The starting design is a nanobody (VHH) of 118 residues, set against a tail assembly chaperone from unclassified Caudoviricetes. Every structure and outcome described here is computed, not measured.

Target sequence: MSQNTSTGTVLTGAGIDFFFKRRIISAFEIEARGMKMNRGPSALQQVKMLGLVPENSRSKKNGLKAIVAHIKELDPNYEPSENVKKLMA

Starting binder sequence: QVQLVESGGGLVQPGGSLRLSCAASGFTLSSYFVNWYRQVPGQGLEWVTSIDSGGNTYYADSVKGRFTVSRDNPKSTVSLQMNSLKPEDTGVYYCMADPEYGGSPTHWGQGTQVTVSS

Predicted complex (target, then binder):
């Protein structure tokens, strides 16, 4: 019997926050490939929920740029993937 | 050439177990954020679990306590141990490697089918 605990290693709050924000970038990549994430907010909606773009923004490109810039503020060593760079160009 | 390949899928009865593997060749996984997604019939992709380069693990609520992700950096592999499988876990499982600190490409495998059925 056992359910593993939710984590074998627990990150600090900053590490957990960084992880969730990195998943938003992955959601943009998934959507750009023509695939859909399961029900829930789109990648752009998640960026809006973080307050990084205006609520009425409709630009996925600007949303992606905003979350990338935000992650670089949190971790200056972060470099977006080649795939993400293409989506922002 | 660079390749990321999933393996270990198959047909299993409810309550059974499977161990998936995600193997990199042509590059090193040690600096990558590795993610597992699944595509469940009738729905889009669902995030399942992730493991970062430091070994920290993250799980979707639907799999916590049943799935365990691990990495073996010398072998350039990530494994997903799936226990107590349910019909709802049926789907194609993809691994995806995302460079944590580099401008390298993301890498996707082609997927491995997991079917949980009586």
């Amino acid at each position: 019997m056992s359910q593993n605990t939710s984590t074998g290693t627990v990150l600090t709050g900053a590490g957990i926050d960084f992880f969730f924000k990195r998943r938003i970038i992955s959601a943009f990549e998934i959507e750009a490939r023509g695939m859909k994430m399961n029900r829930g907010p789109s990648a752009l909606q998640q960026v809006k929920m973080l307050g990084l773009v205006p609520e009425n923004s409709r630009s996925k490109k600007n949303g992606l740029k905003a979350i990338v810039a935000h992650i670089k503020e949190l971790d200056p060593n972060y470099e977006p993937s080649e795939n993400v760079k293409k989506l922002m160009a | 050439q660079v390749q990321l390949v999933e393996s270990g899928g198959g047909l299993v009865q409810p309550g059974g177990s499977l161990r998936l593997s995600c193997a990199a060749s042509g590059f090193t996984l040690s600096s990558y954020f590795v993610n597992w997604y699944r595509q469940v019939p009738g729905q889009g992709l669902e995030w399942v679990t992730s493991i970062d380069s430091g070994g920290n693990t993250y799980y979707a609520d639907s799999v916590k306590g049943r799935f365990t992700v691990s990495r073996d950096n010398p072998k350039s592999t990530v494994s997903l141990q799936m226990n107590s499988l349910k019909p709802e876990d049926t789907g194609v499982y993809y691994c995806m490697a995302d460079p944590e600190y580099g401008g390298s490409p993301t890498h996707w495998g082609q997927g491995t089918q997991v079917t949980v059925s009586s």

Residues are numbered sequentially along each chain, not by an antibody scheme. The binder's framework residues Tyr37, Leu45 and Trp108 gather around target Ile30, and the backbone of Leu45 hydrogen-bonds to those of target Lys36 and Asn38. Binder Phe33, Trp47, Ser50 and Tyr58 surround target Phe19. In CDR3, Asp98 forms a salt bridge with target Arg22, and Thr106 hydrogen-bonds to target Glu29 and Asn83. Each step edits the running best, initially this design, and is compared with it.

What does E100D do in CDR3?

It ranks about the same and is not kept. Binder Glu100 only grazes target Arg22 and Tyr78, while the shorter aspartate forms a salt bridge with Arg22. Packing on target Leu11 and Glu82 is lost elsewhere, which may offset that gain.

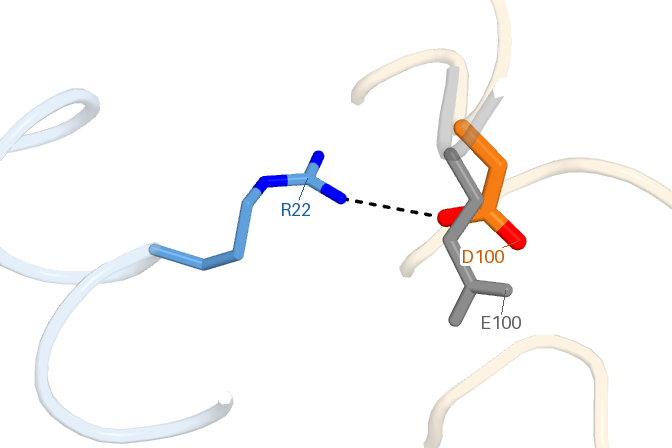
E100D beside target Arg22, with the old side chain in gray, the new one in orange and the target in blue. Dashes in these pictures mark polar contacts in a single prediction; the discussion ignores those that don't recur across predictions.

How does T106E, further along CDR3, fare?

It ranks far lower and is dropped. The threonine hydrogen-bonds to target Glu29 and Asn83, whereas the glutamate variant cannot be placed reliably on the target. A longer, negative side chain plausibly fits poorly beside the acidic Glu29.

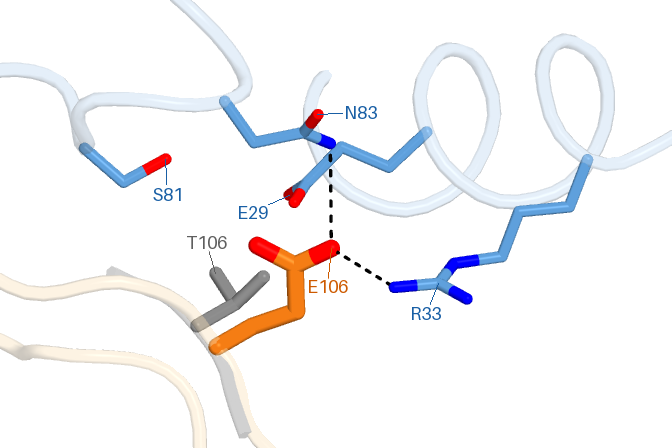
T106E with target Glu29, Arg33, Ser81 and Asn83.

What about P105F, next door?

The calculation favors it, and it joins the running best. Like the proline, binder Phe105 rests against target Glu82, while binder Asn56 loses contact with target Leu11. The larger ring may cover more of the glutamate's hydrocarbon stem.

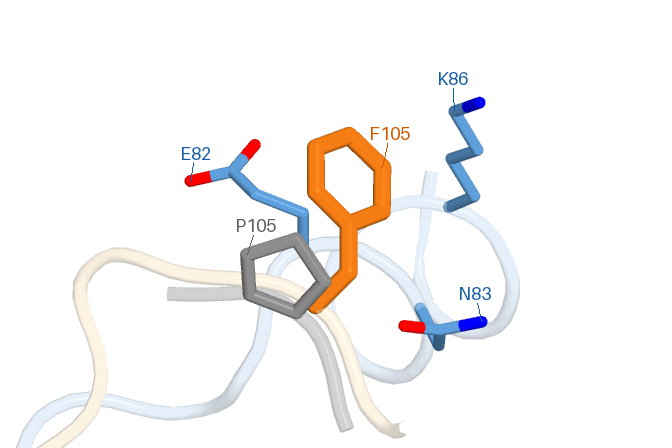
P105F with target Glu82, Asn83 and Lys86.

What comes of T57Q in CDR2?

It is predicted to be harmless but no help, so Thr57 stays. The threonine only brushes target Thr5, and the glutamine finds no lasting partner, so there seems little here to lose.

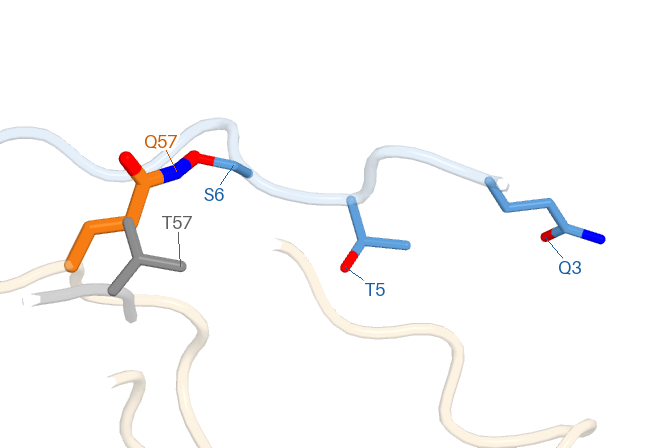
T57Q with target Gln3, Thr5 and Ser6.

And the neighboring CDR2 edit, Y58V?

This design ranks higher and becomes the running best. The tyrosine lies against target Phe19, but the valine meets target Leu11, Ile16 and Phe19 as the binder shifts position. Binder Asp52 gains contact with that phenylalanine as Trp47 loses it, Asn56 returns to target Leu11, and Phe105 reaches target Asn83. A compact, branched side chain probably lets CDR2 settle better into this hydrophobic patch.

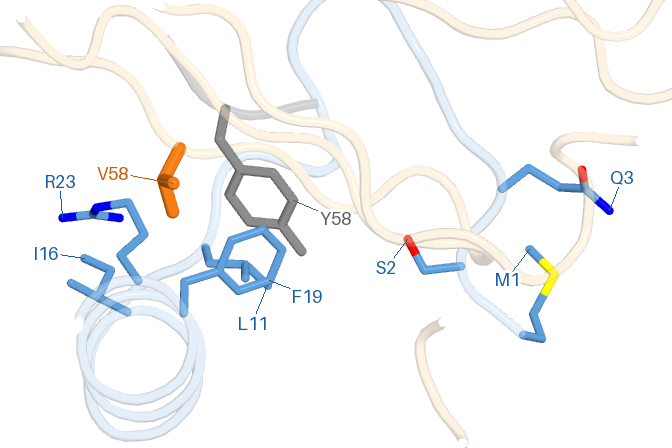
Y58V with target residues including Leu11, Ile16, Phe19 and Arg23.

What happens with S104G in CDR3?

It is disfavored and set aside. Glycine preserves the serine's backbone hydrogen bond to target Glu82, but binder Phe105 slips off target Asn83. Added flexibility may be a cost in this version of the loop.

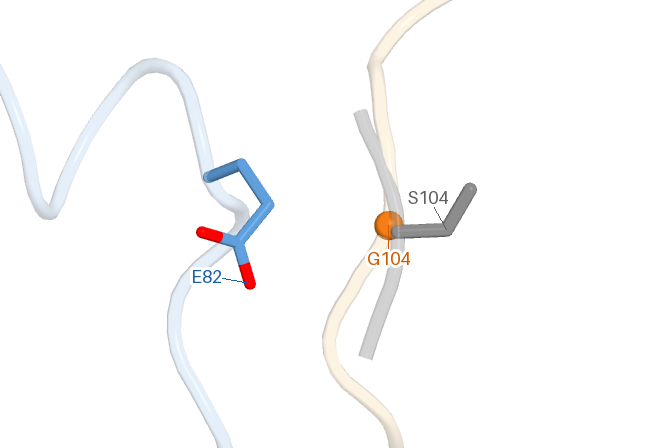
S104G beside target Glu82.

How does Y101L, also in CDR3, compare?

It is predicted to be very harmful, and Tyr101 remains. The binder's tyrosine leans on target Asn77, while leucine makes only glancing contact with Asn77 and Glu79. Hydrogen bonds to target Asn38 and Arg22 also vanish, suggesting that the broad ring helps seat more than its own loop.

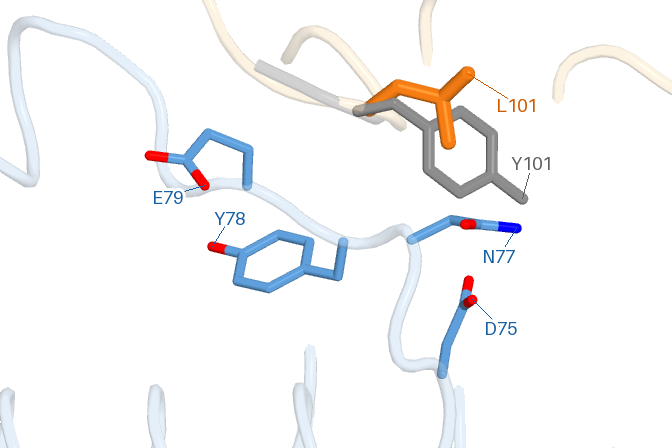
Y101L with target Asp75, Asn77, Tyr78 and Glu79.

What if F105P restores the original CDR3 proline?

The design ranks lower, so Phe105 is retained. The phenylalanine spans target Glu82 and Asn83, but proline reaches only Glu82, and binder Thr106 stops packing against Asn83. The ring is thus preferred to proline both with and without Y58V.

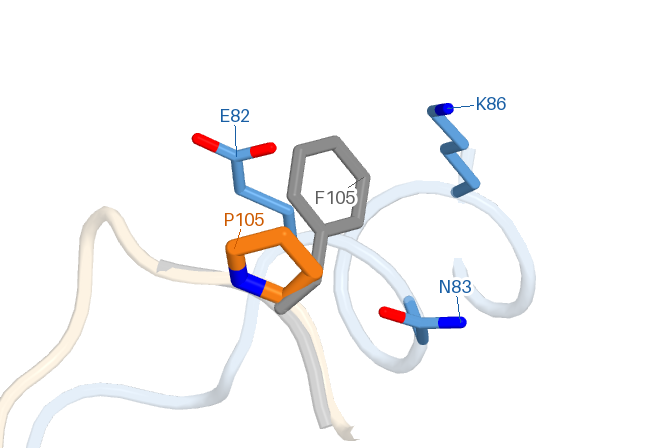
F105P with target Glu82, Asn83 and Lys86.

Where does T106Q leave the design?

It ranks far lower, and the edit is discarded. Glutamine keeps the threonine's hydrogen bond to target Glu29 and the backbone bond to target Asn83, but loses the side chain's bond and packing with Asn83. Contacts with target Leu11 and Arg22 are lost elsewhere. Since neutral glutamine and charged glutamate both fare badly, excess length is a likelier shared cause than charge.

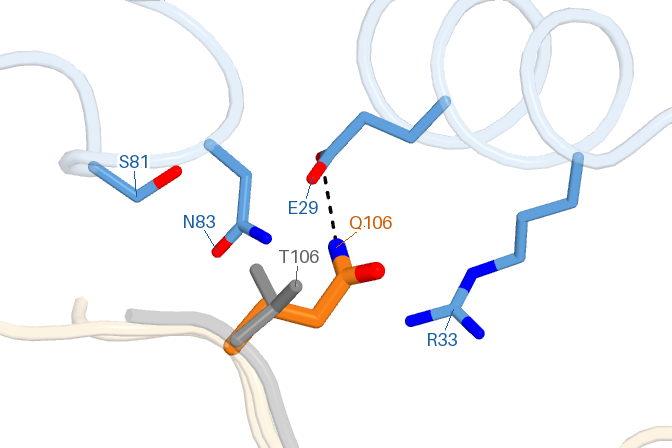
T106Q with target Glu29, Arg33, Ser81 and Asn83.

What do F33N in CDR1 and S50Q in CDR2 do together?

The calculation strongly disfavors the pair, and neither is kept. Binder Phe33 lies against target Phe19 and Arg22, whereas asparagine scarcely reaches Arg22. Binder Gln50 maintains the serine's contact with Phe19. New contacts appear at target Thr7 and Thr9, but binder Thr106 loses its packing. Removing the contact between the aromatic rings is a plausible cost, though this step cannot separate the edits.

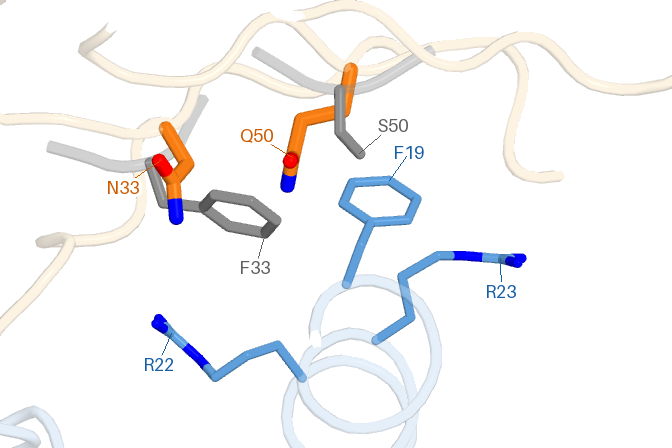
F33N and S50Q with target Phe19, Arg22 and Arg23.

How about N56G in CDR2 with P99Y in CDR3?

The pair ranks far lower and is dropped. In the running best, binder Asn56 touches target Leu11 and Pro99 touches target Ser81. The variant has no dependable placement, so its contacts offer no explanation. Adding a glycine and removing a proline could each loosen a loop.

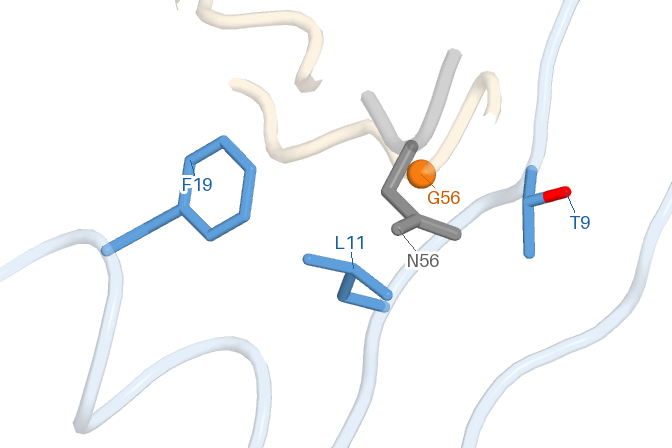
N56G with target Thr9, Leu11 and Phe19.

What follows from the adjacent CDR3 edits Y101N and G102Y?

Together they are predicted to be very harmful, leaving the running best unchanged. Binder Asn101 merely skims the target around Asn77, where the tyrosine packs, and Tyr102 lacks the glycine's backbone hydrogen bond to target Glu79. Packing on target Asn83 is lost too. A ring moved one position along seems no substitute, although either edit could be responsible.

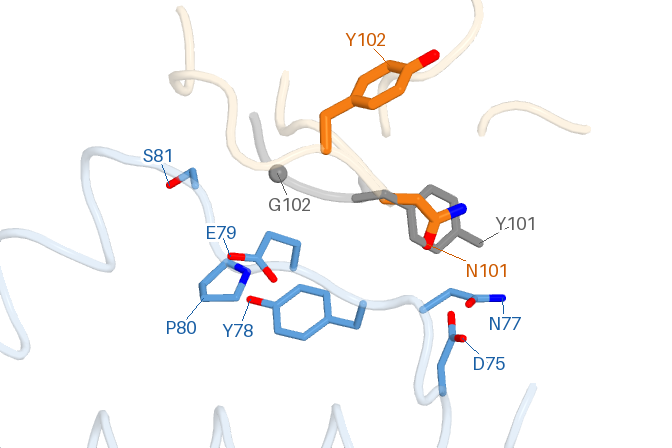
Y101N and G102Y with target residues including Asn77, Tyr78 and Glu79.

What is the effect of Y59L in CDR2 combined with E100D in CDR3?

The combination is predicted to be helpful, and both edits enter the running best. Binder Tyr59 hardly meets target Val10, and leucine has no stable target contact. Where Glu100 offers a backbone hydrogen bond to target Arg22, Asp100 makes a salt bridge with it and pairs with the backbone of target Glu79. Binder Met96 also settles against target Ser26 and Glu29. The shorter acid appears to suit this spot, but E100D alone makes no difference in the starting design, so the credit stays with the pair.

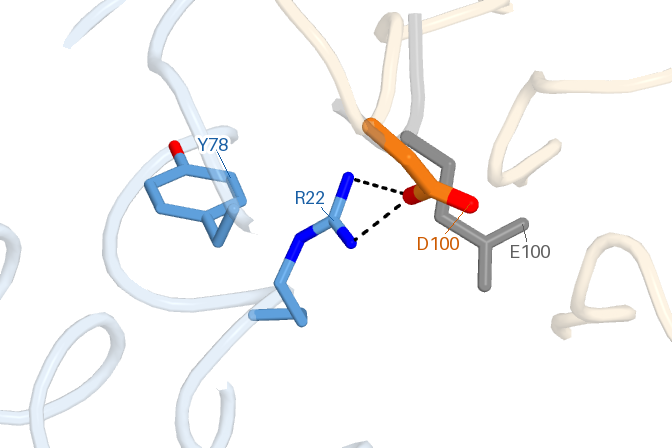
E100D with target Arg22 and Tyr78.

How do T57K in CDR2 and F105E in CDR3 fare?

They rank lower and are not carried forward. Unlike the loosely engaged threonine, binder Lys57 makes backbone hydrogen bonds with target Thr9 and Leu11 and packs against Thr9 and Val10. Binder Glu105, however, gives up the ring's packing on target Glu82 and Asn83. That loss, perhaps with repulsion from Glu82, may outweigh the new contacts, but neither edit is tested alone.

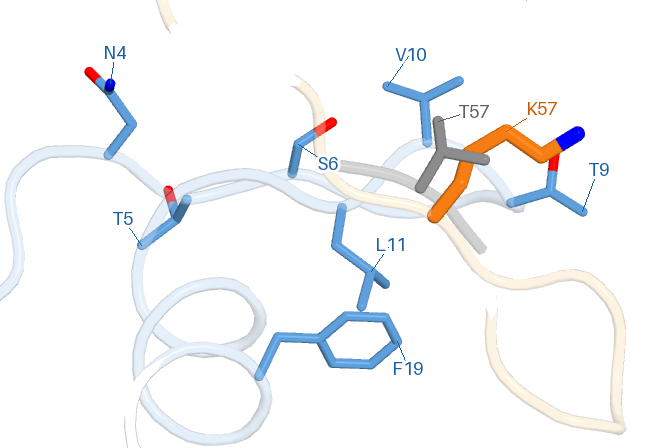
T57K with target residues including Thr9, Val10, Leu11 and Phe19.

What results from pairing D98E with S104G in CDR3?

The ranking barely moves, and the running best stands. Binder Glu98 trades the aspartate's salt bridge with target Arg22 for a hydrogen bond to target Ser26, still near the like-charged Glu29. Gly104 keeps its backbone bond to target Glu82, while the loop's bonds to target Glu79 disappear. The contacts do not explain why S104G is tolerated here yet disfavored in its earlier step.

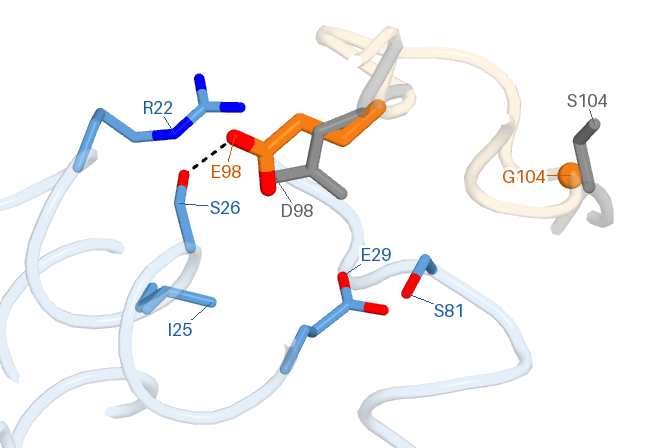
D98E and S104G with target residues including Arg22, Ser26 and Glu29.

What does G102K do to the same loop?

It is disfavored by the calculation, so Gly102 stays. The lysine loses the backbone hydrogen bond to target Glu79 and only brushes Glu79 and Lys85, while binder Phe105 leaves target Asn83. Tyrosine at this position lacks the same bond, which suggests that it needs a backbone shape most accessible to glycine.

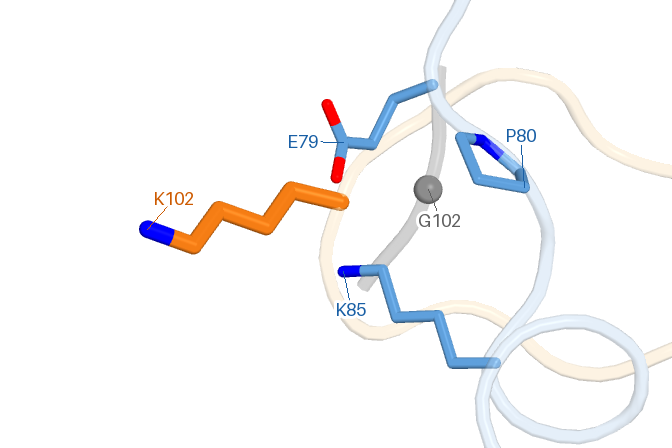
G102K with target Glu79, Pro80 and Lys85.

And T57Q in CDR2 together with D100I in CDR3?

This design ranks far lower and is discarded. Binder Gln57, like the threonine, is barely in contact. Ile100 makes a backbone hydrogen bond to target Arg22, but the aspartate's salt bridge and its bond to target Glu79 are gone, as are the contacts of binder Asn35 and Met96 with target Ser26. Because T57Q is harmless in an earlier design, losing the acid is the likelier cause.

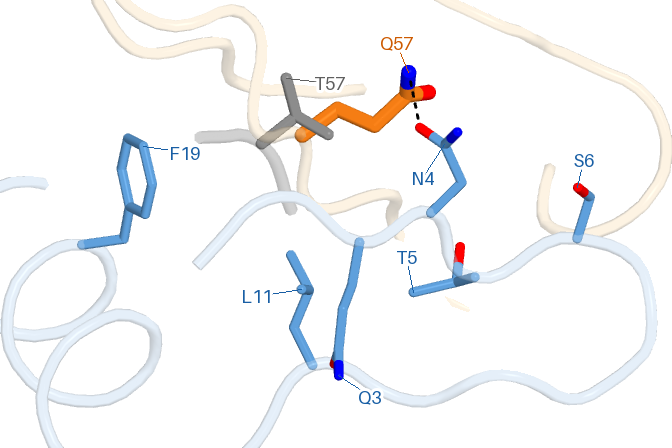
T57Q with target residues including Asn4, Leu11 and Phe19.

How does D98E behave on its own?

It ranks about level with the running best and is not adopted. The longer acid again exchanges the bonds to target Arg22 for a hydrogen bond to target Ser26, and remains near target Glu29. Binder Phe33 gains contact with target Arg23. The trade looks even, perhaps because binder Asp100 still pairs with Arg22.

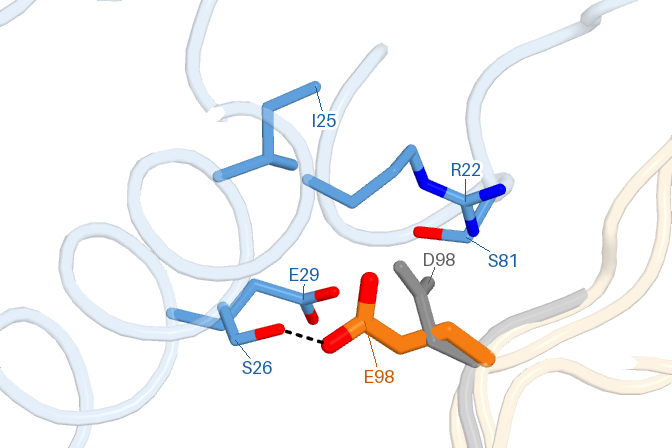
D98E with target Arg22, Ile25, Ser26, Glu29 and Ser81.

Which design ranks highest overall?

It is the one carrying Y58V, Y59L, E100D and P105F. It ranks far higher than the start, and its interface is predicted with moderate confidence.

Final binder sequence: QVQLVESGGGLVQPGGSLRLSCAASGFTLSSYFVNWYRQVPGQGLEWVTSIDSGGNTVLADSVKGRFTVSRDNPKSTVSLQMNSLKPEDTGVYYCMADPDYGGSFTHWGQGTQVTVSS

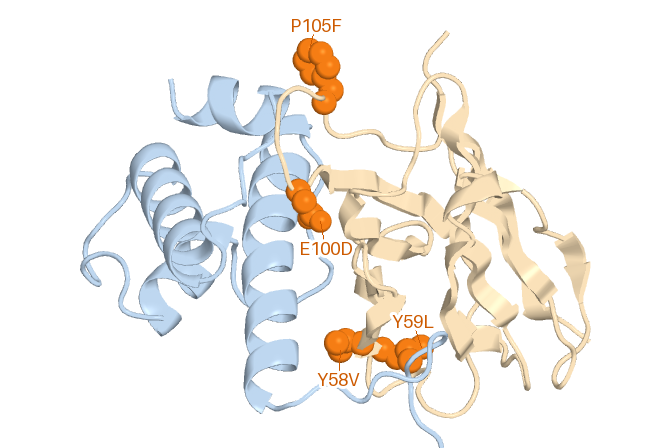
The whole final complex, with the target in pale blue, the binder in pale orange and the side chains that differ from the start as orange spheres.

What does this target want from a binder?

The predictions favor close hydrophobic cover of target Leu11, Ile16 and Phe19, with a compact valine preferred to tyrosine at binder position 58. Binder Phe33 probably contributes, though it is edited only in a pair. Framework Tyr37, Leu45 and Trp108 cover the patch around target Ile30, but no step tests them.

In CDR3, they favor a short polar threonine at 106 for target Glu29 and Asn83, an aromatic ring at 105 against target Glu82 and Asn83, and a tyrosine at 101 against target Asn77. Glycine at 102 suits backbone pairing with target Glu79, and aspartate at 100 appears to suit target Arg22, on evidence from paired edits. Binder position 98 accepts either acid, and position 57 tolerates glutamine.

The calculation argues against long side chains at binder position 106, against removing the rings at 101 and 105, and against bulk at 102. Serine is a safer choice than glycine at 104, and N56G with P99Y is best avoided. New contacts around target Thr9 are not predicted to rescue designs that also give up aromatic packing.